# Tuning a nanobody against a HicB family protein

The starting design was a 114-residue nanobody modelled against a HicB family protein from Thermodesulfobacteriota. No experimental data were used: structures and outcomes alike are computed predictions.

Target sequence: METYYAGFIPCEGSVSVIFPDVPGCATWGETMEHAFAMAVDALAGHLEVLADDNDPIPQPSTYEVAWEKLRAESAALDFGPLPEGTVVHPVPAPDLDMRTKQVSVSFSKYKLDMIDRKAKAAGMTRSGFLAAAASVYEGQV

Starting nanobody: QVQLVESGGGLVQVGGSLRLSCVVSGSISVFAGMGWYRQAPGKRREMVADIQGNGRKNYAGSVKGRFTISRDNAKKTSYLQMNNVKPEDTGVYYCRLQEFRVYWGQGTQVTVSS

Co-folded model of the target and the binder:
């Protein structure tokens, strides 16, 4: 499992998350705990898109290099010194092994019929539809 | 350096629709998120909607299903589409940008009339 250091930057009752080693990968949360969860999700999504597009996966750097990059980026944008309480912390990256794995799940007949109807309407397999739906799920019922 | 300018506010009838825009000017390197907040008279500023750097969207429960947030990265613009508006949607709507710092626009007034 690879890890990437991210900067967690306190901002007006929120925490910005910036990945010095993964250009364009950023998110935020309302608390440090929420920001870390958002960081895991944002990194996973970003790296998966890169892998799917056969784009190069950026290499993670060391803690010290990640700090240097974060400070340099802030300075280059003339944001001033990073706020007190800024930390650099490792964030786990997903296993990017895209090989298919067989799994077993159980559904009620009603739910399974609904899933299969939607998959067919979308021109997808059951597995493809479930994966696509999970990718866009926002925690709503 | 970084400035946010809201537009599209105004008077709208109950059940009507309105689209707010927020244009970011200045240099930005990292785009952690954009959001819309509102403040009614005598109340604290509250989150209405936000869109994360990865495109993930969040909505306040009171606007879910009626409002839609989106953004156009090429134009550095965020949009808030307000449908089926209610009197409680009245207030000053502020754009928020999350980066190395938090930036706020000056606000645009939305008034819902019967």
């Amino acid at each position: 499992m690879e890890t990437y250091y991210a900067g967690f930057i306190p901002c007006e009752g929120s925490v910005s998350v910036i990945f010095p080693d993964v250009p364009g990968c950023a998110t935020w949360g309302e608390t440090m705990e929420h920001a870390f969860a958002m960081a895991v999700d944002a990194l996973a999504g970003h790296l998966e898109v890169l892998a799917d597009d056969n784009d190069p996966i950026p290499q993670p750097s060391t803690y010290e290099v990640a700090w240097e990059k974060l400070r340099a980026e802030s300075a280059a944008l003339d944001f001033g010194p990073l706020p007190e309480g800024t930390v650099v912390h490792p964030v786990p990256a997903p296993d990017l092994d895209m090989r298919t794995k067989q799994v077993s799940v159980s559904f009620s007949k009603y739910k399974l019929d609904m899933i299969d109807r939607k998959a067919k309407a979308a021109g997808m397999t059951r597995s493809g539809f479930l994966a696509a739906a999970a990718s866009v799920y926002e925690g709503q019922v | 350096q970084v400035q946010l300018v809201e537009s599209g506010g105004g008077l709208v009838q109950v059940g009507g629709s309105l689209r707010l825009s927020c244009v970011v000017s200045g240099s930005i390197s990292v785009f952690a998120g954009m959001g819309w907040y509102r403040q009614a008279p005598g109340k604290r500023r509250e989150m209405v909607a936000d869109i994360q750097g990865n495109g993930r969207k969040n909505y306040a429960g009171s606007v879910k299903g009626r409002f839609t947030i989106s953004r156009d990265n090429a134009k550095k613009t965020s949009y808030l589409q307000m449908n089926n508006v209610k009197p409680e949607d009245t207030g000053v709507y502020y754009c928020r940008l999350q980066e190395f710092r938090v930036y706020w626009g000056q606000g645009t007034q939305v008034t819902v009339s019967s």

Numbering is sequential along each chain, without an antibody scheme. Mutations always refer to the binder.

CDR3 lay along the target strand carrying S14 and S16, with binder F100 among target I9, I18, L70, E73, S74, L77, F79 and L82. CDR2 covered target T27, W28 and M38 and formed a salt bridge to D41, while CDR1 reached target I18, T27, E73 and L77. Each candidate was built on the best design so far, called the reference, and compared with it.

## 1. N54Y + R56M

This CDR2 pair scored below the starting design. Binder Y54 packed on target A42, which the asparagine had only grazed. M56 rested on target M38 but gave up arginine's salt bridge to D41, and binder S29 lost target E73 and L77. The added packing may not have repaid the lost polar contacts.

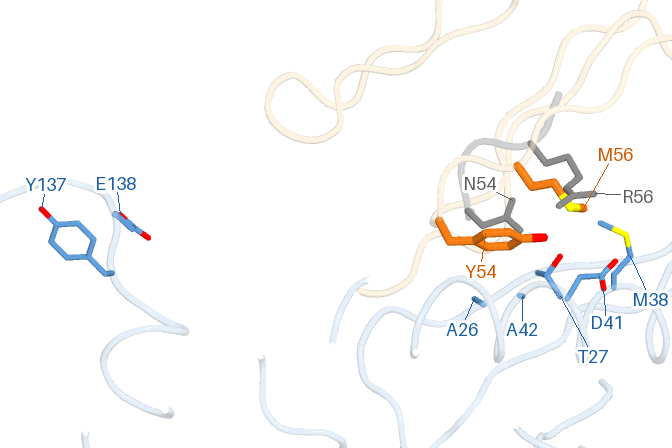
N54Y + R56M near target M38, D41 and A42, with old side chains gray, new ones orange and target residues blue. Dashes in these pictures mark polar contacts in a single prediction; the description keeps to bonds found in a majority of the models.

## 2. E99I

E99I outperformed the start in silico and became the reference. This CDR3 position kept its backbone hydrogen bond to target S16 and its packing on F79, so its own contacts do not explain the gain. Plausibly, isoleucine suited the nonpolar surroundings better than a carboxylate. Elsewhere, binder N54 gained a hydrogen bond to target D41.

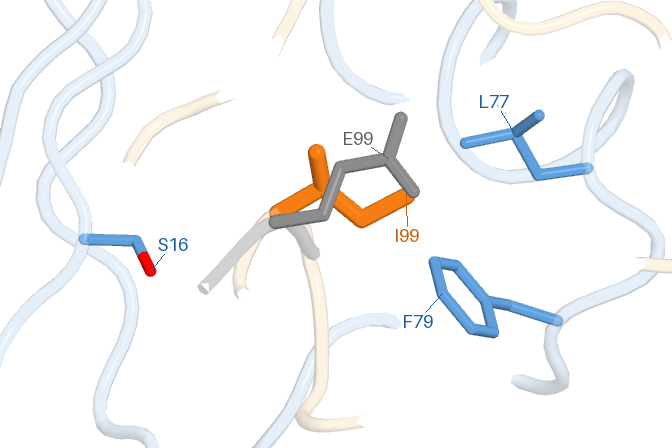
E99I beside target S16, L77 and F79.

## 3. S27M + R56S + F100W

The candidate scored far below the reference. It had no reliable pose, so new contacts could not be read. S27 in CDR1 had been marginal, but R56S removed the partner of target D41, and F100W put a larger ring into a well-filled pocket. Either could have contributed.

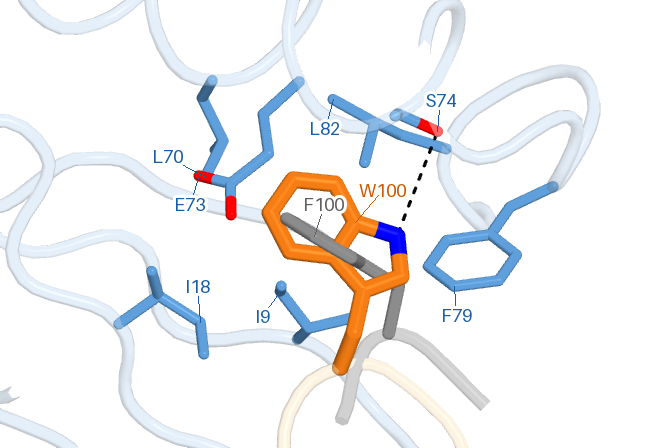
F100W with target I9, I18, L70, F79 and L82.

## 4. D50E + R96S + R101K

These mutations underperformed by a wide margin in silico, and the pose shifted. In CDR3, K101 left target F79 for C11 and E12, forming a salt bridge with E12 and a backbone hydrogen bond to S16. S96 lost arginine's light touch on target S14, while E50 in CDR2 still only brushed W28. The new salt bridge did not rescue the rearranged interface.

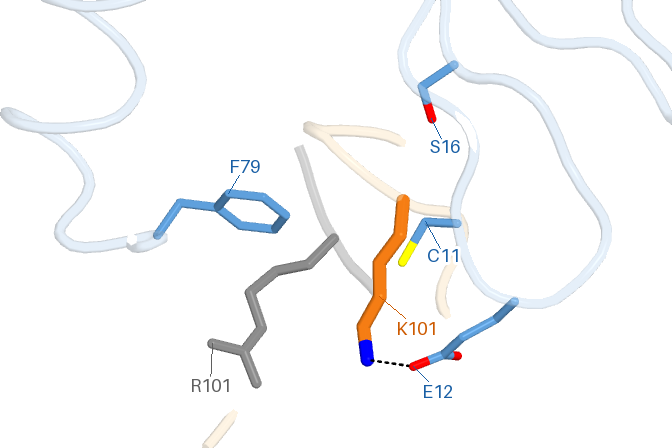
R101K with target C11, E12, S16 and F79.

## 5. S29T + G53S

The reference scored above this pair. S53 in CDR2 added a hydrogen bond to the backbone of target A26, which glycine had hardly touched, while T29 in CDR1 lost a faint contact with G24. Binder Q52 traded packing on target W28 for M38, so the extra bond may have come at the expense of neighbouring fit.

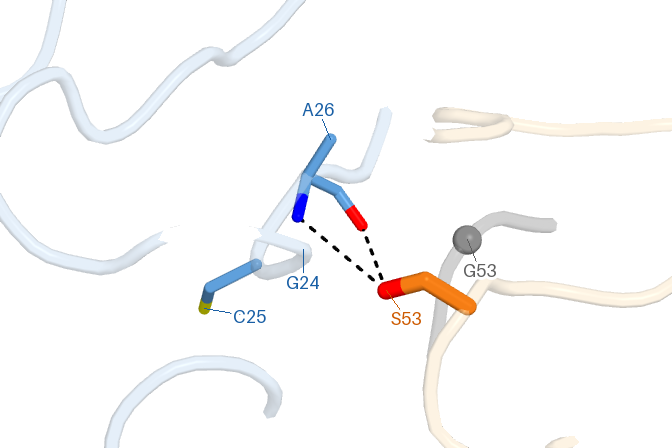
G53S beside target G24, C25 and A26.

## 6. V30Y + I99Y

The double tyrosine outperformed the reference in silico and replaced it. Y30 in CDR1 packed on target G24 and A26, as valine had. Y99 kept its predecessor's contacts, extended to target I18 and L77, and hydrogen-bonded to E73. The ring's wider coverage is an attractive explanation, although the two mutations were not separated.

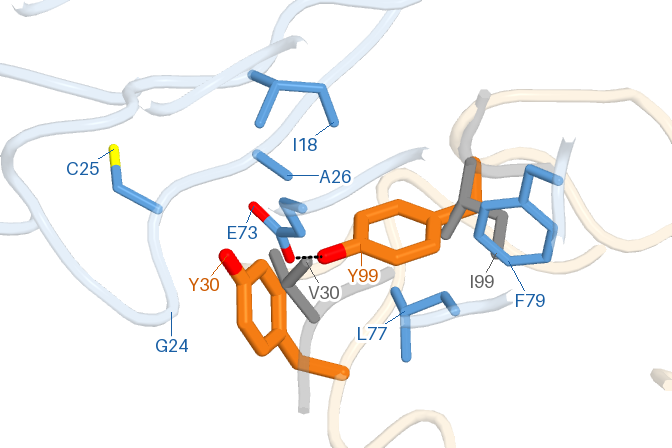
I99Y + V30Y among target I18, G24, A26, E73, L77 and F79.

## 7. F31Y + N58Y + Y99F

This combination scored above the reference, and all three mutations were carried forward. Y58 in CDR2 packed on target M38, where asparagine had made no lasting contact. F99 retained the ring's packing without the hydrogen bond to target E73, and Y31, like phenylalanine, only skimmed A26. Binder Y30 gained packing on target E73, and D50 a hydrogen bond to W28. The credit cannot be divided, but the hydroxyl at 99 appeared dispensable.

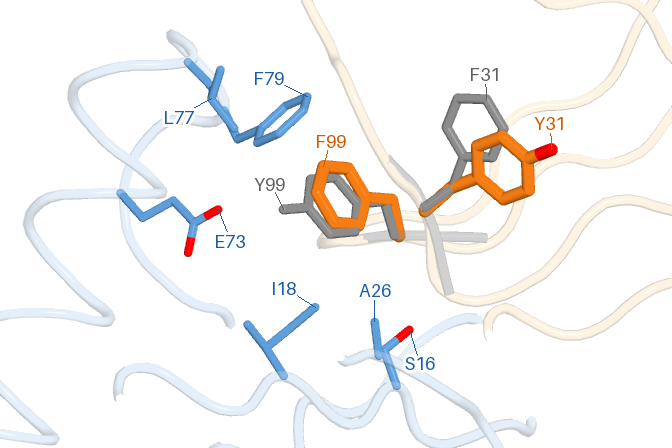
Y99F + F31Y with target S16, I18, A26, E73, L77 and F79.

## 8. R96Y + R101Y

Replacing both CDR3 arginines scored far below the reference. No trustworthy pose emerged. In the reference, R96 hydrogen-bonded to target S14, while R101 bonded to the backbones of F79 and P81 and lay against P83. Tyrosine probably could not reproduce arginine's flexible reach and multiple donors.

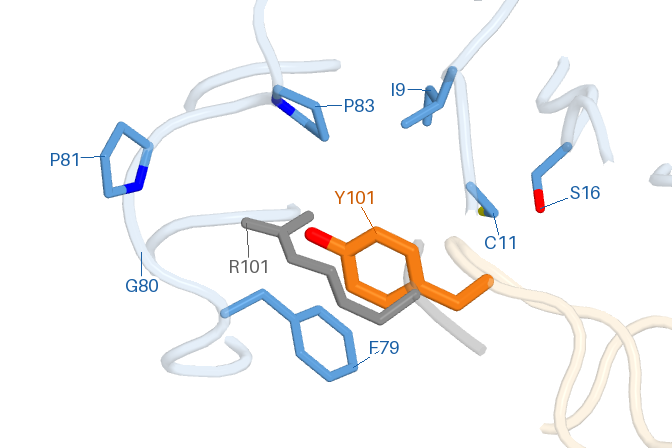
R101Y near target F79, G80, P81 and P83.

## 9. Y30F + G53R

In silico, this candidate underperformed badly. F30 still packed on target G24 and A26 but lost tyrosine's packing and hydrogen bond with E73. R53 added bulk in CDR2 while scarcely touching target G24 and A26. The missing hydroxyl, the loss of glycine's conformational freedom, or both could be responsible.

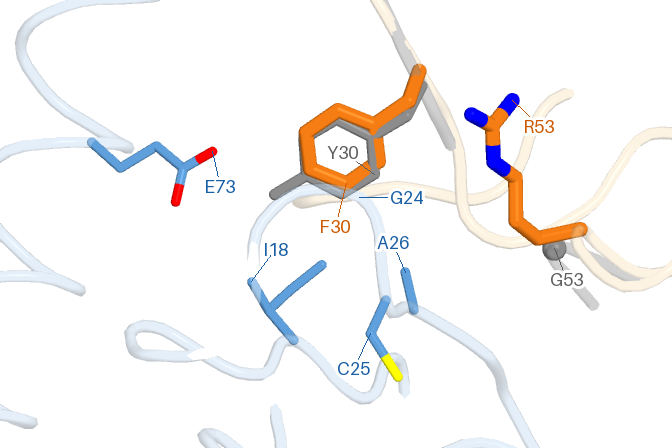
Y30F + G53R near target G24, A26 and E73.

## 10. Y31L

Y31L scored below the reference. Both side chains made only glancing contact with target A26, so direct contacts offer little explanation. Neighbouring binder A32 lost its packing on target W28, hinting that a ring at 31 helps shape CDR1.

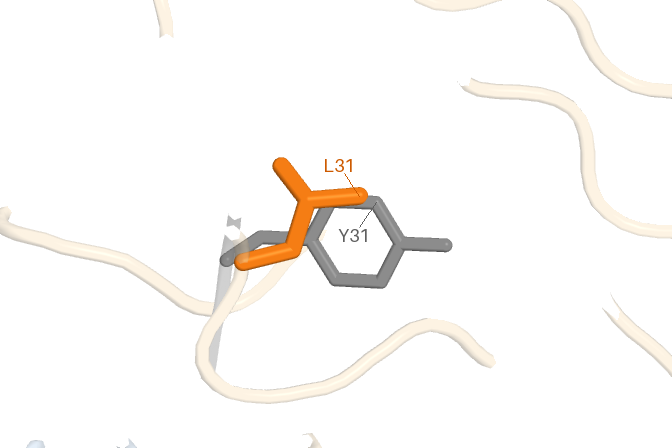
Y31L, with no target residue close enough to be drawn.

## 11. F100L

Leucine underperformed phenylalanine in silico. It still touched target E73, S74 and F79, but no longer reached I9, I18, L70 or L82. Hydrophobicity alone seemed insufficient: the smaller side chain probably left this pocket partly empty.

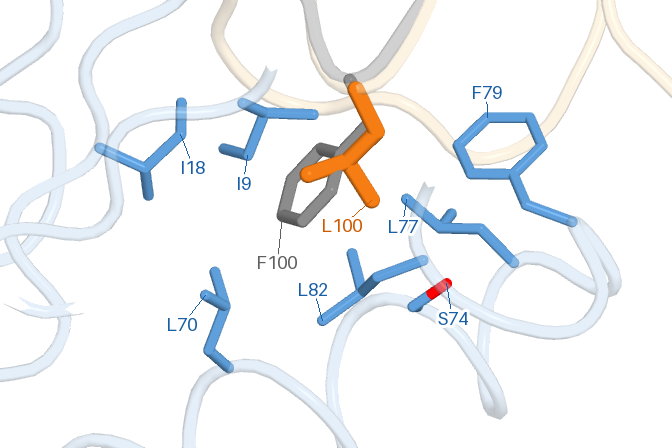
F100L among target I9, I18, L70, S74, L77, F79 and L82.

## 12. R101P

The proline variant scored far below the reference. P101 packed on target F79, but the hydrogen bonds to the F79 and P81 backbones and the contact with P83 disappeared. Binder V102 also lost target C11. This single mutation supports a real role for arginine, though proline's rigid backbone may have distorted CDR3 too.

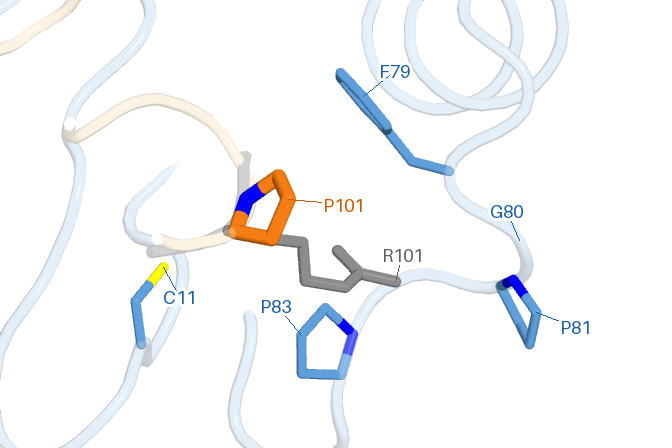
R101P beside target C11, F79, P81 and P83.

## 13. Y30D + Y31E

The reference outperformed this CDR1 pair by a large margin in silico. D30 kept none of tyrosine's contacts with target G24, A26 and E73. E31 packed on target P23 and G24 and hydrogen-bonded to the G24 backbone, but its negative charge sat close to E73. Lost ring packing and charge repulsion probably both hurt.

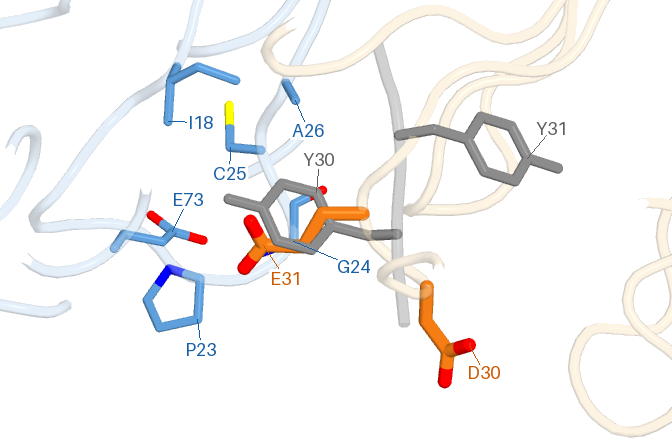
Y31E + Y30D with target P23, G24, A26 and E73.

## 14. Y30N + Y58I + Y103F

This triple scored below the reference. N30 retained only target G24, losing A26 and E73, and I58 fell away from target M38. In CDR3, F103 packed on target F79 just as tyrosine had. The shortened side chains at 30 and 58 are therefore the likelier causes.

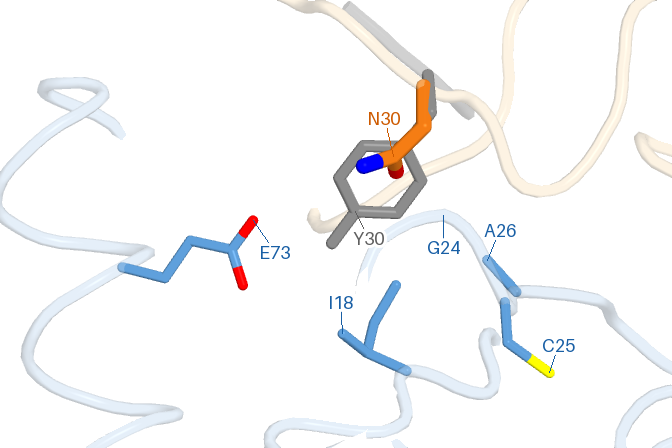
Y30N near target G24, A26 and E73.

## 15. F99A

Alanine underperformed heavily in silico. The backbone hydrogen bond to target S16 survived, but packing on I18, L77 and F79 vanished, and binder Y30 lost its hydrogen bond to target E73. Together with the earlier variants, this suggests that position 99 benefits from substantial nonpolar bulk.

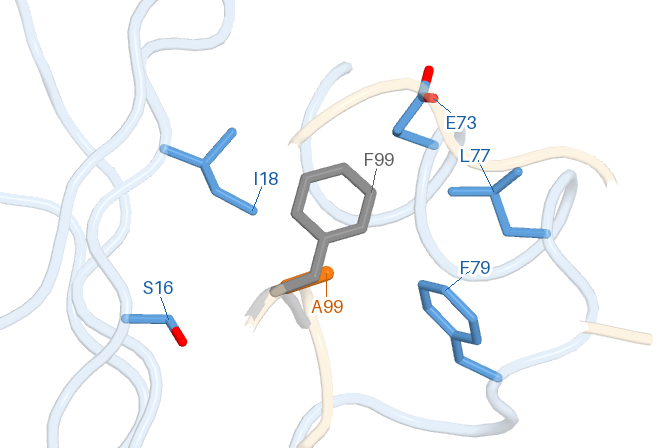
F99A with target S16, I18, E73, L77 and F79.

## The resulting design and what the target wants

Candidate 7 was the overall best, carrying V30Y + F31Y + N58Y + E99F relative to the start. It scored far above the starting design, with a confidently predicted interface.

Final nanobody: QVQLVESGGGLVQVGGSLRLSCVVSGSISYYAGMGWYRQAPGKRREMVADIQGNGRKYYAGSVKGRFTISRDNAKKTSYLQMNNVKPEDTGVYYCRLQFFRVYWGQGTQVTVSS

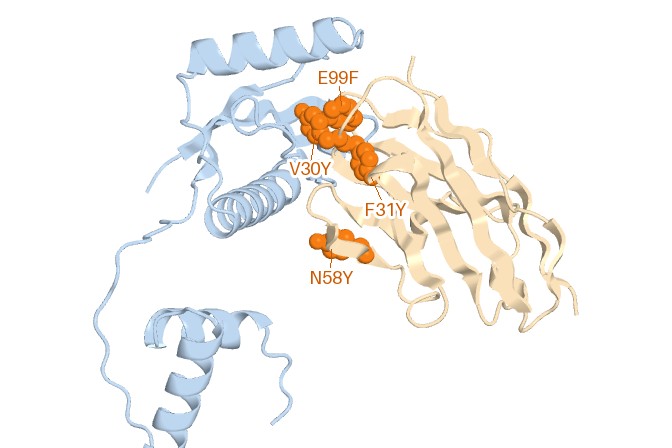
The final complex, with the target pale blue, the binder pale orange and side chains that differ from the start as orange spheres.

The predictions favor an aromatic centre in CDR3: F99 over target I18, L77 and F79, and F100 reaching I9, L70 and L82. Around it, they favor R101 bonding to the target's F79 and P81 backbones. Binder Q98 and the backbone at 99 held the target's S14–S16 strand in the final model, though Q98 was never varied.

With less certainty, since these mostly changed in groups, they favor Y30 against target G24, A26 and E73, a ring at 31, glycine at 53, R56 opposite target D41, Y58 on target M38 and R96 at target S14.

They argue against shrinking 99 or 100, proline at 101, and acidic CDR1 residues near target E73. Tryptophan at 100 and lysine or tyrosine at 101 also warrant caution, although each was tried only alongside other mutations.